The target was a glutathione S-transferase from Alphaproteobacteria: MIYKVLTADQLAEVERGGLMQAPVDIADGYVHFSTSKQVQETLSTWFWDQTGCVLVSVSSNDFGPDLKWEVSRGGDFFPHVYAEVREYHISSIWPLDEFDADGSPLAPEFVLRQPEPTSKPERKA

The starting binder was a nanobody: DVQLQESGGGLVQAGGSLRLSCAASGSVSSLASMGWWRQAPGKEREFVARIYNTGFIYLADSVKGRFTISIDSAENTLALQMNRLKPEDTAVYYCFATRGQEYWGQGTQVTVSS

The predicted pose of the binder on its target:
């Protein structure tokens, strides 16, 4: 499974049959996702003090060659989807209603325990 | 490999109530969500409500406070309770389900007379 944070407005667009995308996805030309091991850093970096967000999961297997593992912040591989992502790709949704002391939304405990996809490349030291 | 069968459509007076049901059969394990769309004559289809396998519910603004979506896990049956119906709720209501792709029912007619 790979994960994406959506604002309330982004979720509304997806539920009405639109595309799953954030402004950064439009700018970069692919849909940004995080693994279970990357998601809390994503929340802390980009989503602090934001209420009404949800975390969605999609299967990394649903995209075939359109899923690419590309090096990004911190030198790790992040999953990037070069395809439209729609509501029927969503496997699960969690509201992000709990926050740490710095105002970052907390990822659900269930999500944090999940393994990363086996397709993720190994990082070279 | 997922079949959806709607029931419960009909004619009802404005202010009335109606309960739609959708029975799912076939390969129903691991469905991610089930829900309802509707289409009025001459209009594009419109999202109504969805329930996810986590219990998360999303309702269109036009039906909040009037419609309730639920699932009977023992029967694999989705229900839409529609209260305080208005003439603008008149449409064909389609059950749908998702698991990496969409599955659709045949639709059931709901007609709300003034």

The site combined helical residues of the target (including L11, A12, E15, D62, E87 and Y88) with strand residues (V54 and S91 to P95) and nearby loops. Numbering runs sequentially along each chain, without an antibody scheme. The nanobody's CDR2 covered the target's E15 and the hydrophobic surface around L11 and I93, its CDR3 lay against Y88, and its framework reached E15 to G17.

All structures and changes in binding described here were predicted, and none was measured. Each variant was built on the running best and compared with it.

## Variant 1: position 52

Y to K at position 52, in CDR2, ranked far worse. The tyrosine had hydrogen-bonded to the target's E15 and rested against I90 and I93. The lysine variant could not be placed reliably, suggesting that a charge complementary to E15 was no substitute for the ring.

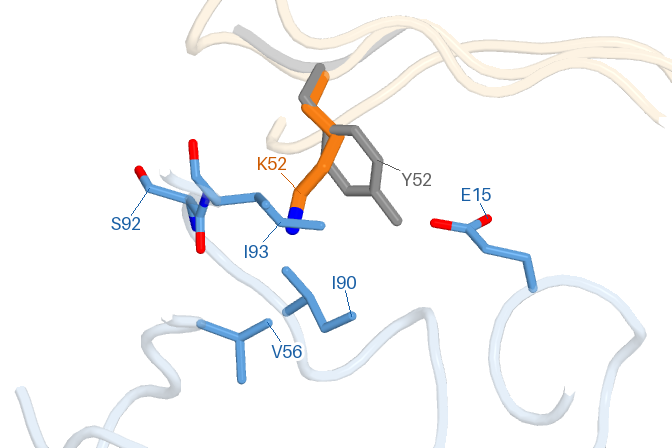
Y to K at position 52, overlaid on the earlier pose near E15, I90 and I93, with the old side chain gray, the new one orange and target residues blue. Dashes in these pictures mark polar contacts in a single prediction; the discussion ignores those that don't recur across predictions.

## Variant 2: position 99

With R to M at position 99, in CDR3, the modelled interaction became much weaker. The arginine had only grazed the target's Y88, so its contacts did not explain why the variant lacked a dependable pose.

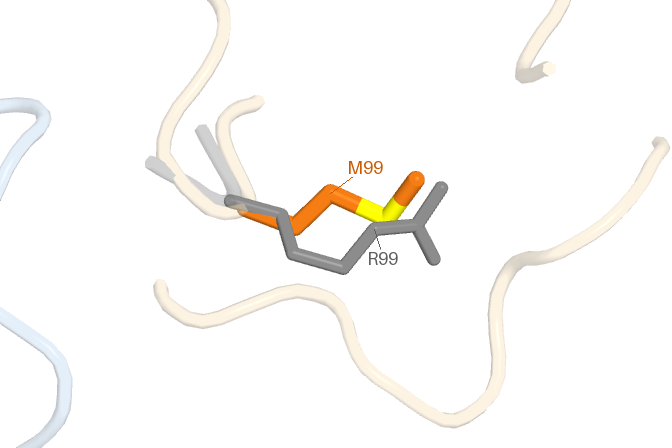
R to M at position 99, overlaid on the earlier pose, with no target residue close enough to draw.

## Variant 3: position 58

Y to I at position 58, in CDR2, scored below the running best. The tyrosine had lain across the target's L11, A12 and E15. Placement became uncertain, perhaps because a short, branched side chain could not cover that helix face.

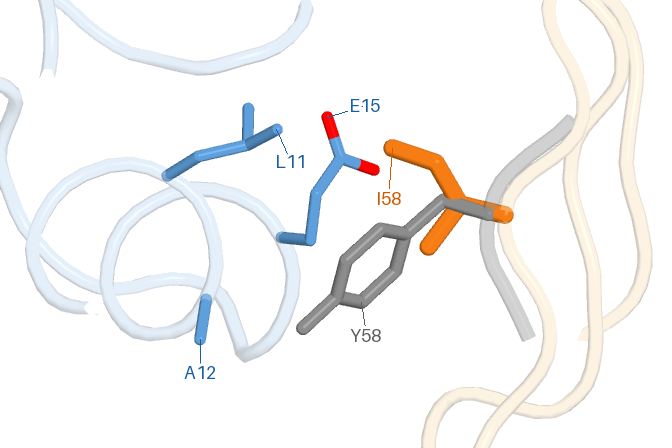
Y to I at position 58, beside the target's L11, A12 and E15.

## Variant 4: position 56

F to D at position 56, in CDR2, ranked far worse, with no trustworthy pose. The phenylalanine had nestled among the target's L11, V54, I93 and P95. Burying a carboxylate in that hydrophobic patch would probably be costly.

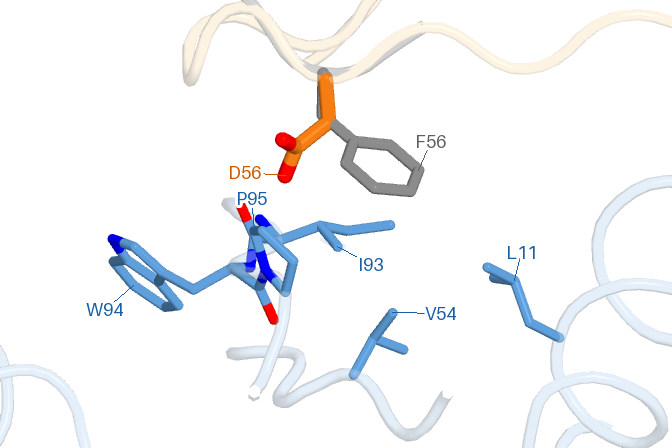
F to D at position 56, overlaid on the earlier pose near L11, V54, I93 and P95.

## Variant 5: position 52

Y to L at position 52 scored far below the running best and left the pose unresolved. Leucine was hydrophobic enough for the target's I90 and I93, but offered neither tyrosine's broad ring nor its hydrogen bond to E15.

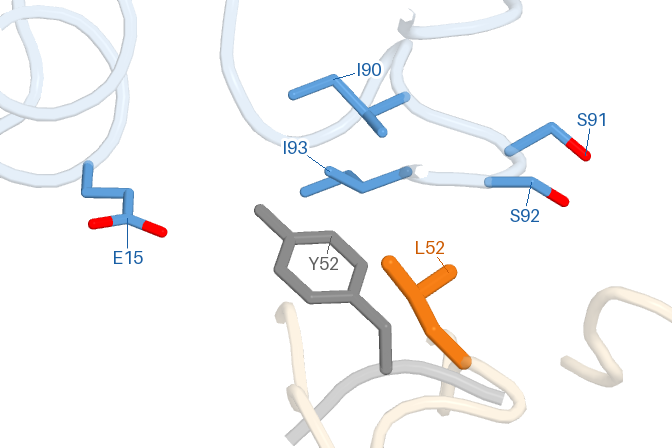
Y to L at position 52, beside the target's E15, I90 and I93.

## Variant 6: position 32

A to H at position 32, in CDR1, greatly weakened the modelled interaction. Alanine's methyl group had sat against the target's S91. No convincing pose emerged with histidine, possibly for lack of room.

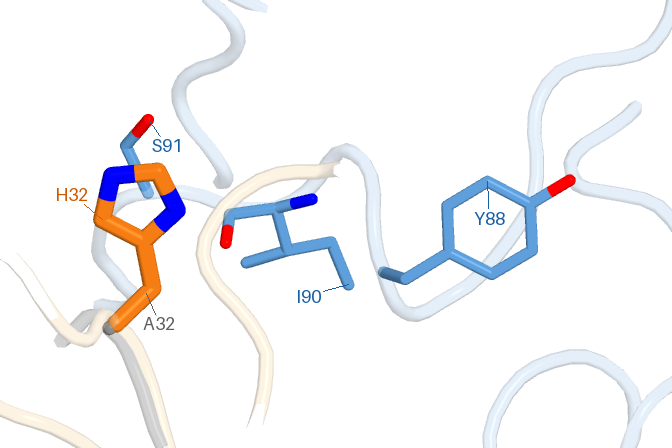
A to H at position 32, overlaid on the earlier pose near Y88, I90 and S91.

## Variant 7: position 99

R to Q at position 99 ranked about level with the running best and was not kept. Like arginine, glutamine merely brushed the target's Y88. The charge therefore seemed dispensable, although the methionine result hinted that polarity mattered.

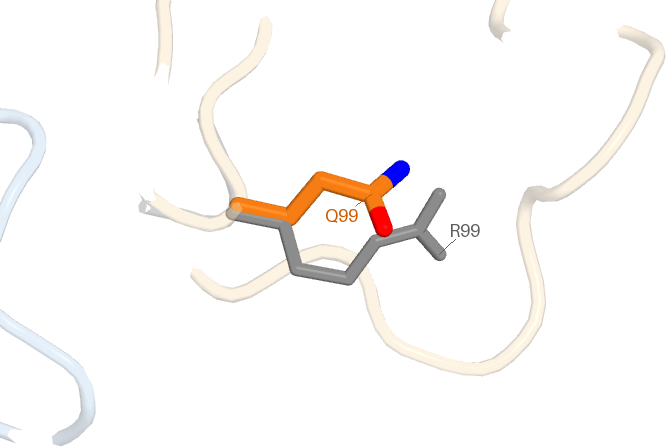
R to Q at position 99, with no target residue close enough to draw.

## Variant 8: position 101

Q to Y at position 101, in CDR3, ranked far worse and gave no reliable placement. Glutamine had made only marginal contact with the target's Y88, which left so large a loss unexplained.

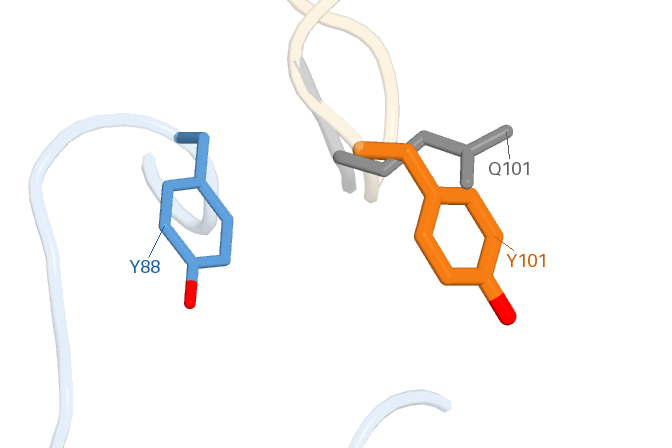
Q to Y at position 101, overlaid on the earlier pose near Y88.

## Variant 9: position 58

Y to K at position 58 made the modelled interaction much weaker and the pose uncertain. Lysine might have paired with the target's E15, but its thin chain was probably a poor replacement for a ring spanning L11, A12 and E15.

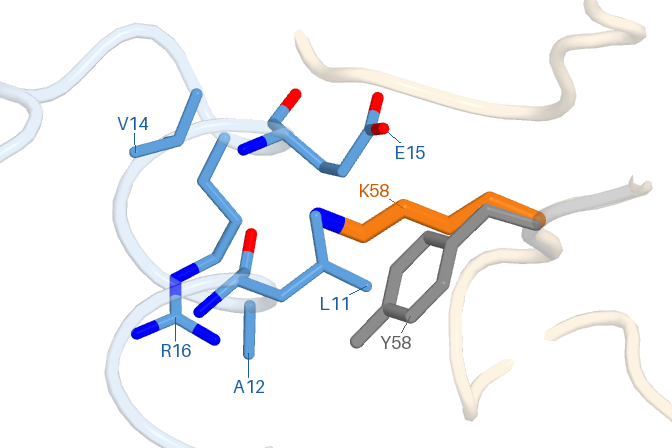
Y to K at position 58, overlaid on the earlier pose near L11, A12 and E15.

## Variant 10: position 58

Y to L at position 58 scored far below the running best, again without a settled pose. Together with isoleucine and lysine, this suggested that the target's helix at L11 to E15 favored tyrosine's flat surface over aliphatic bulk or charge.

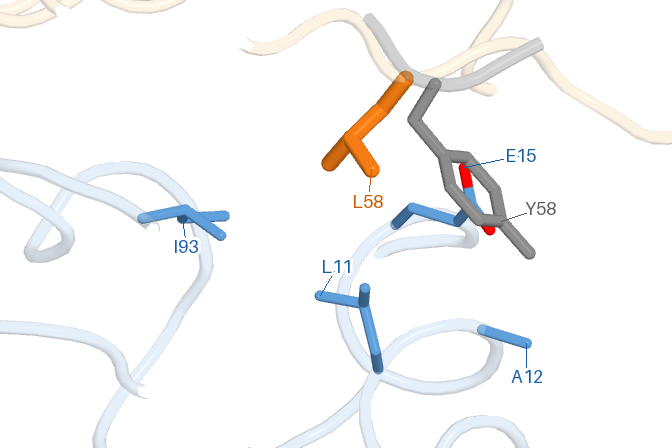
Y to L at position 58, beside the target's L11, A12 and E15.

## Variant 11: position 52

Y to W at position 52 ranked better and became the running best. Tryptophan retained the hydrogen bond to the target's E15 and the packing against E15, I90 and I93, while the binder's R50 gained a hydrogen bond to the E15 backbone. The larger ring probably filled the space more fully while still supplying a donor.

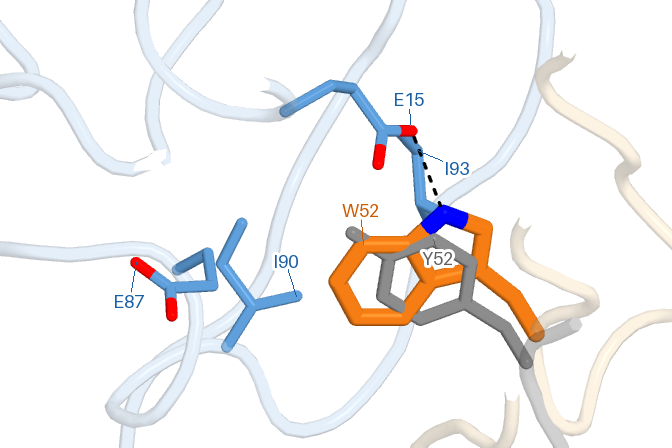
Y to W at position 52, beside the target's E15, E87, I90 and I93.

## Variant 12: position 100

G to R at position 100, in CDR3, strengthened the modelled interaction and was carried forward with W52. Glycine had contributed only a backbone hydrogen bond to the backbone of the target's Y88. Arginine preserved it and reached the target's D62, adding packing and a salt bridge that plausibly accounted for the gain.

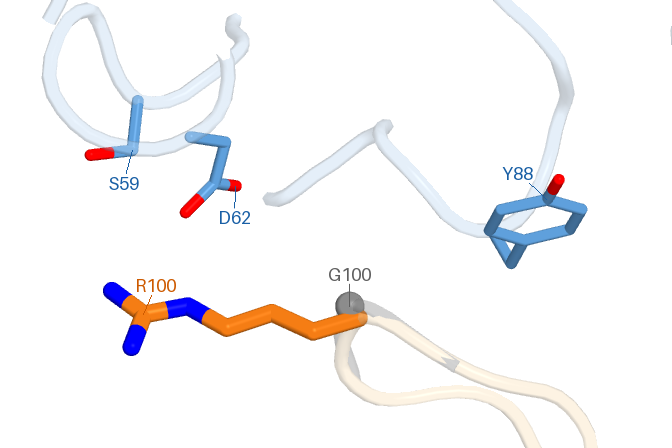
G to R at position 100, beside the target's S59, D62 and Y88.

## Variant 13: position 32

A to W at position 32 ranked far worse. Tryptophan extended alanine's contact with the target's S91 to H89 and I90, and the binder's T54 and R100 picked up contacts with S92 and S59, respectively. However, R50 lost its hydrogen bond to the E15 backbone, W52 its packing against E15, and T54 its packing against I93. The bulk seemed to have nudged CDR2 out of position.

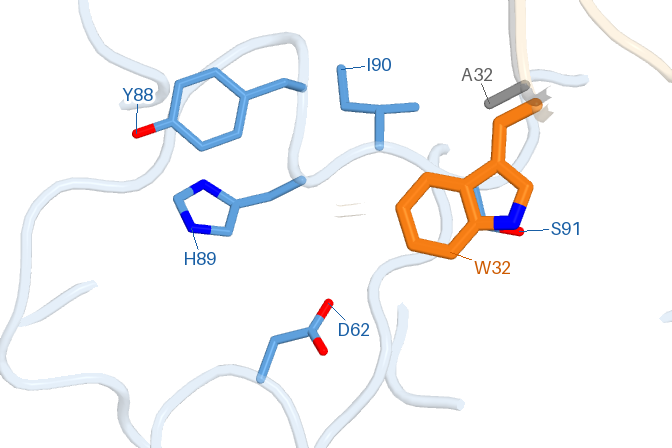
A to W at position 32, beside the target's Y88, H89, I90 and S91.

## Variant 14: position 53

N to V at position 53, in CDR2, scored far below the running best. Asparagine had hydrogen-bonded to the target's S92 and the backbone of S91, whereas nonpolar valine hardly reached either. The binder's T54 gained contact with S92, apparently too little to compensate.

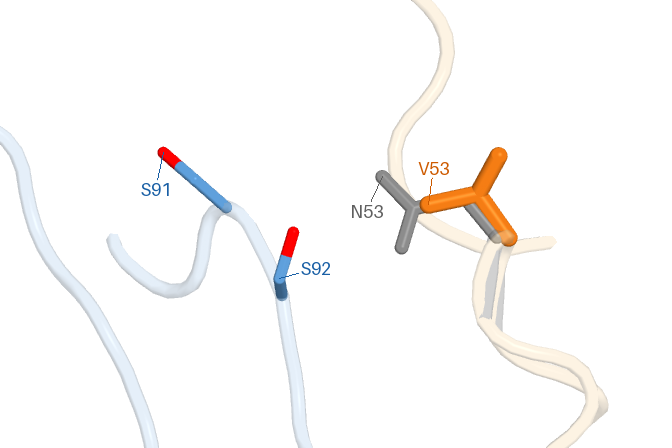
N to V at position 53, beside the target's S91 and S92.

## Variant 15: position 52

After W to L at position 52, the modelled interaction was much weaker and the pose doubtful. As before, leucine could not supply the hydrogen bond to the target's E15, and the added salt bridge at the binder's R100 did not rescue it.

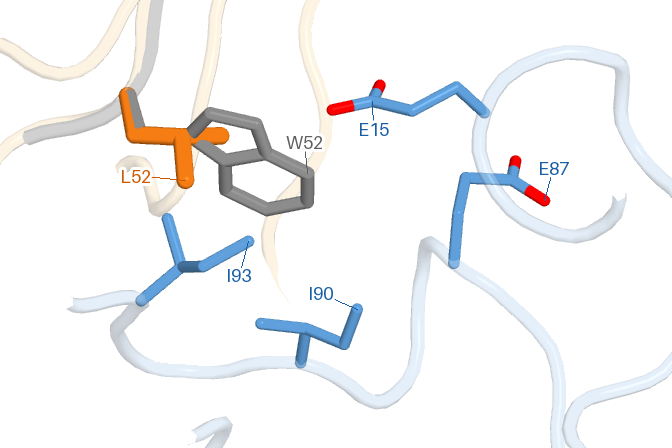
W to L at position 52, overlaid on the earlier pose near E15, I90 and I93.

## Variant 16: position 100

R to K at position 100 scored about the same, so arginine stayed. Lysine reproduced the packing and salt bridge with the target's D62 and the backbone bond to Y88. Elsewhere, the binder's W37 gained contact with G17 and its T54 lost packing against I93, to little net effect.

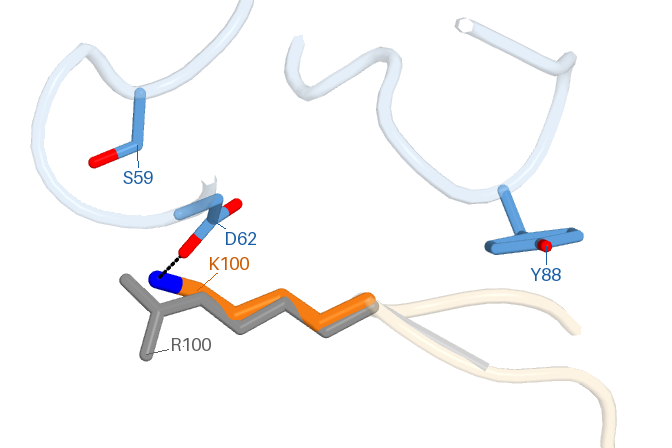
R to K at position 100, beside the target's S59, D62 and Y88.

## Variant 17: position 102

E to R at position 102, in CDR3, scored above the running best and joined W52 and R100. Glutamate had sat close to the like charge of the target's E87. Arginine turned that pairing into a salt bridge and still rested against Y88, which apparently outweighed its own proximity to the target's positive R86.

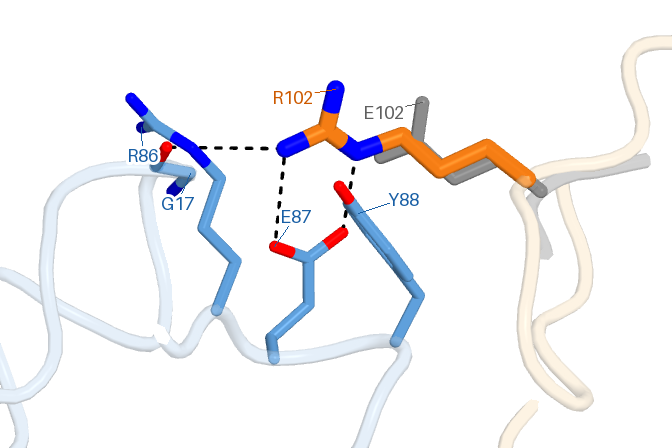
E to R at position 102, beside the target's R86, E87 and Y88.

## Variant 18: position 100

R to K at position 100, now alongside R102, left the ranking essentially unchanged and was not adopted. The contacts with the target's D62 and Y88 held, suggesting that either long, positive side chain would serve.

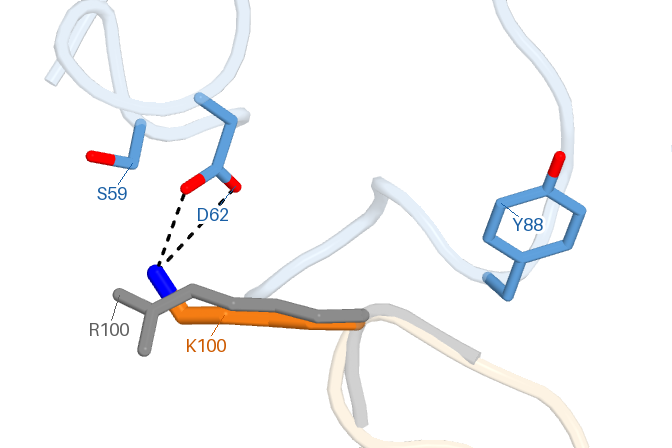
R to K at position 100, with the target's S59, D62 and Y88.

## Variant 19: position 52

W to H at position 52 ranked far worse, with no credible pose. Histidine is aromatic and can donate a hydrogen bond, but it was probably too small and polar to bridge the target's E15, I90 and I93 as tryptophan had.

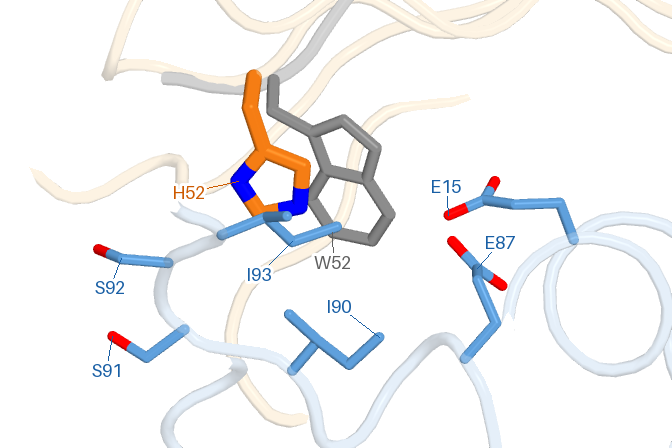
W to H at position 52, beside the target's E15, I90 and I93.

## The final design

The overall best came from variant 17 and combined Y to W at position 52, G to R at position 100 and E to R at position 102. It ranked far better than the start, and its interface was predicted with confidence.

Its sequence was: DVQLQESGGGLVQAGGSLRLSCAASGSVSSLASMGWWRQAPGKEREFVARIWNTGFIYLADSVKGRFTISIDSAENTLALQMNRLKPEDTAVYYCFATRRQRYWGQGTQVTVSS

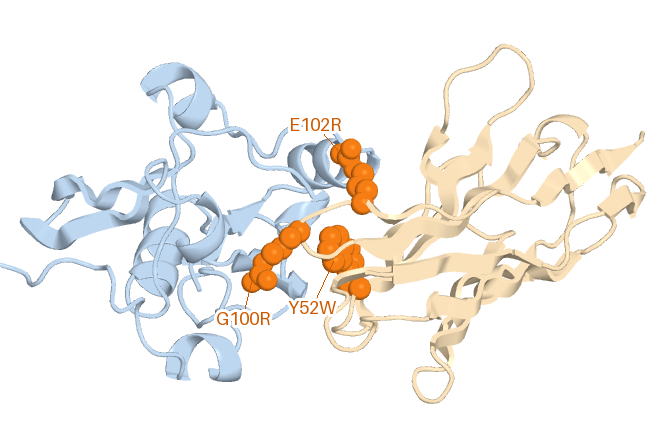
The final complex, with the target pale blue, the binder pale orange and the side chains that differ from the start as orange spheres.

## What the target wanted

The predictions favored an aromatic CDR2. Position 52 needed a large ring with a hydrogen-bond donor for the target's E15, and tryptophan ranked above tyrosine. F56 suited the target's hydrophobic patch at L11, V54, I93 and P95, and Y58 suited the neighboring helix face. Polar N53 engaged the strand at S91. The binder's R50 and T54 also bonded to the target's E15 and I93, respectively, though neither was varied.

In CDR3, the predictions favored positive charge facing the target's acids: arginine or lysine at position 100 for D62, and arginine at position 102 for E87, with the backbone bond to Y88 preserved.

They disfavored aliphatic or lysine replacements at 52 and 58, histidine at 52, an acid at 56, valine at 53 and bulk at 32, where alanine fitted best. Methionine at 99 and tyrosine at 101 also ranked poorly, so even positions with little target contact were not free to change.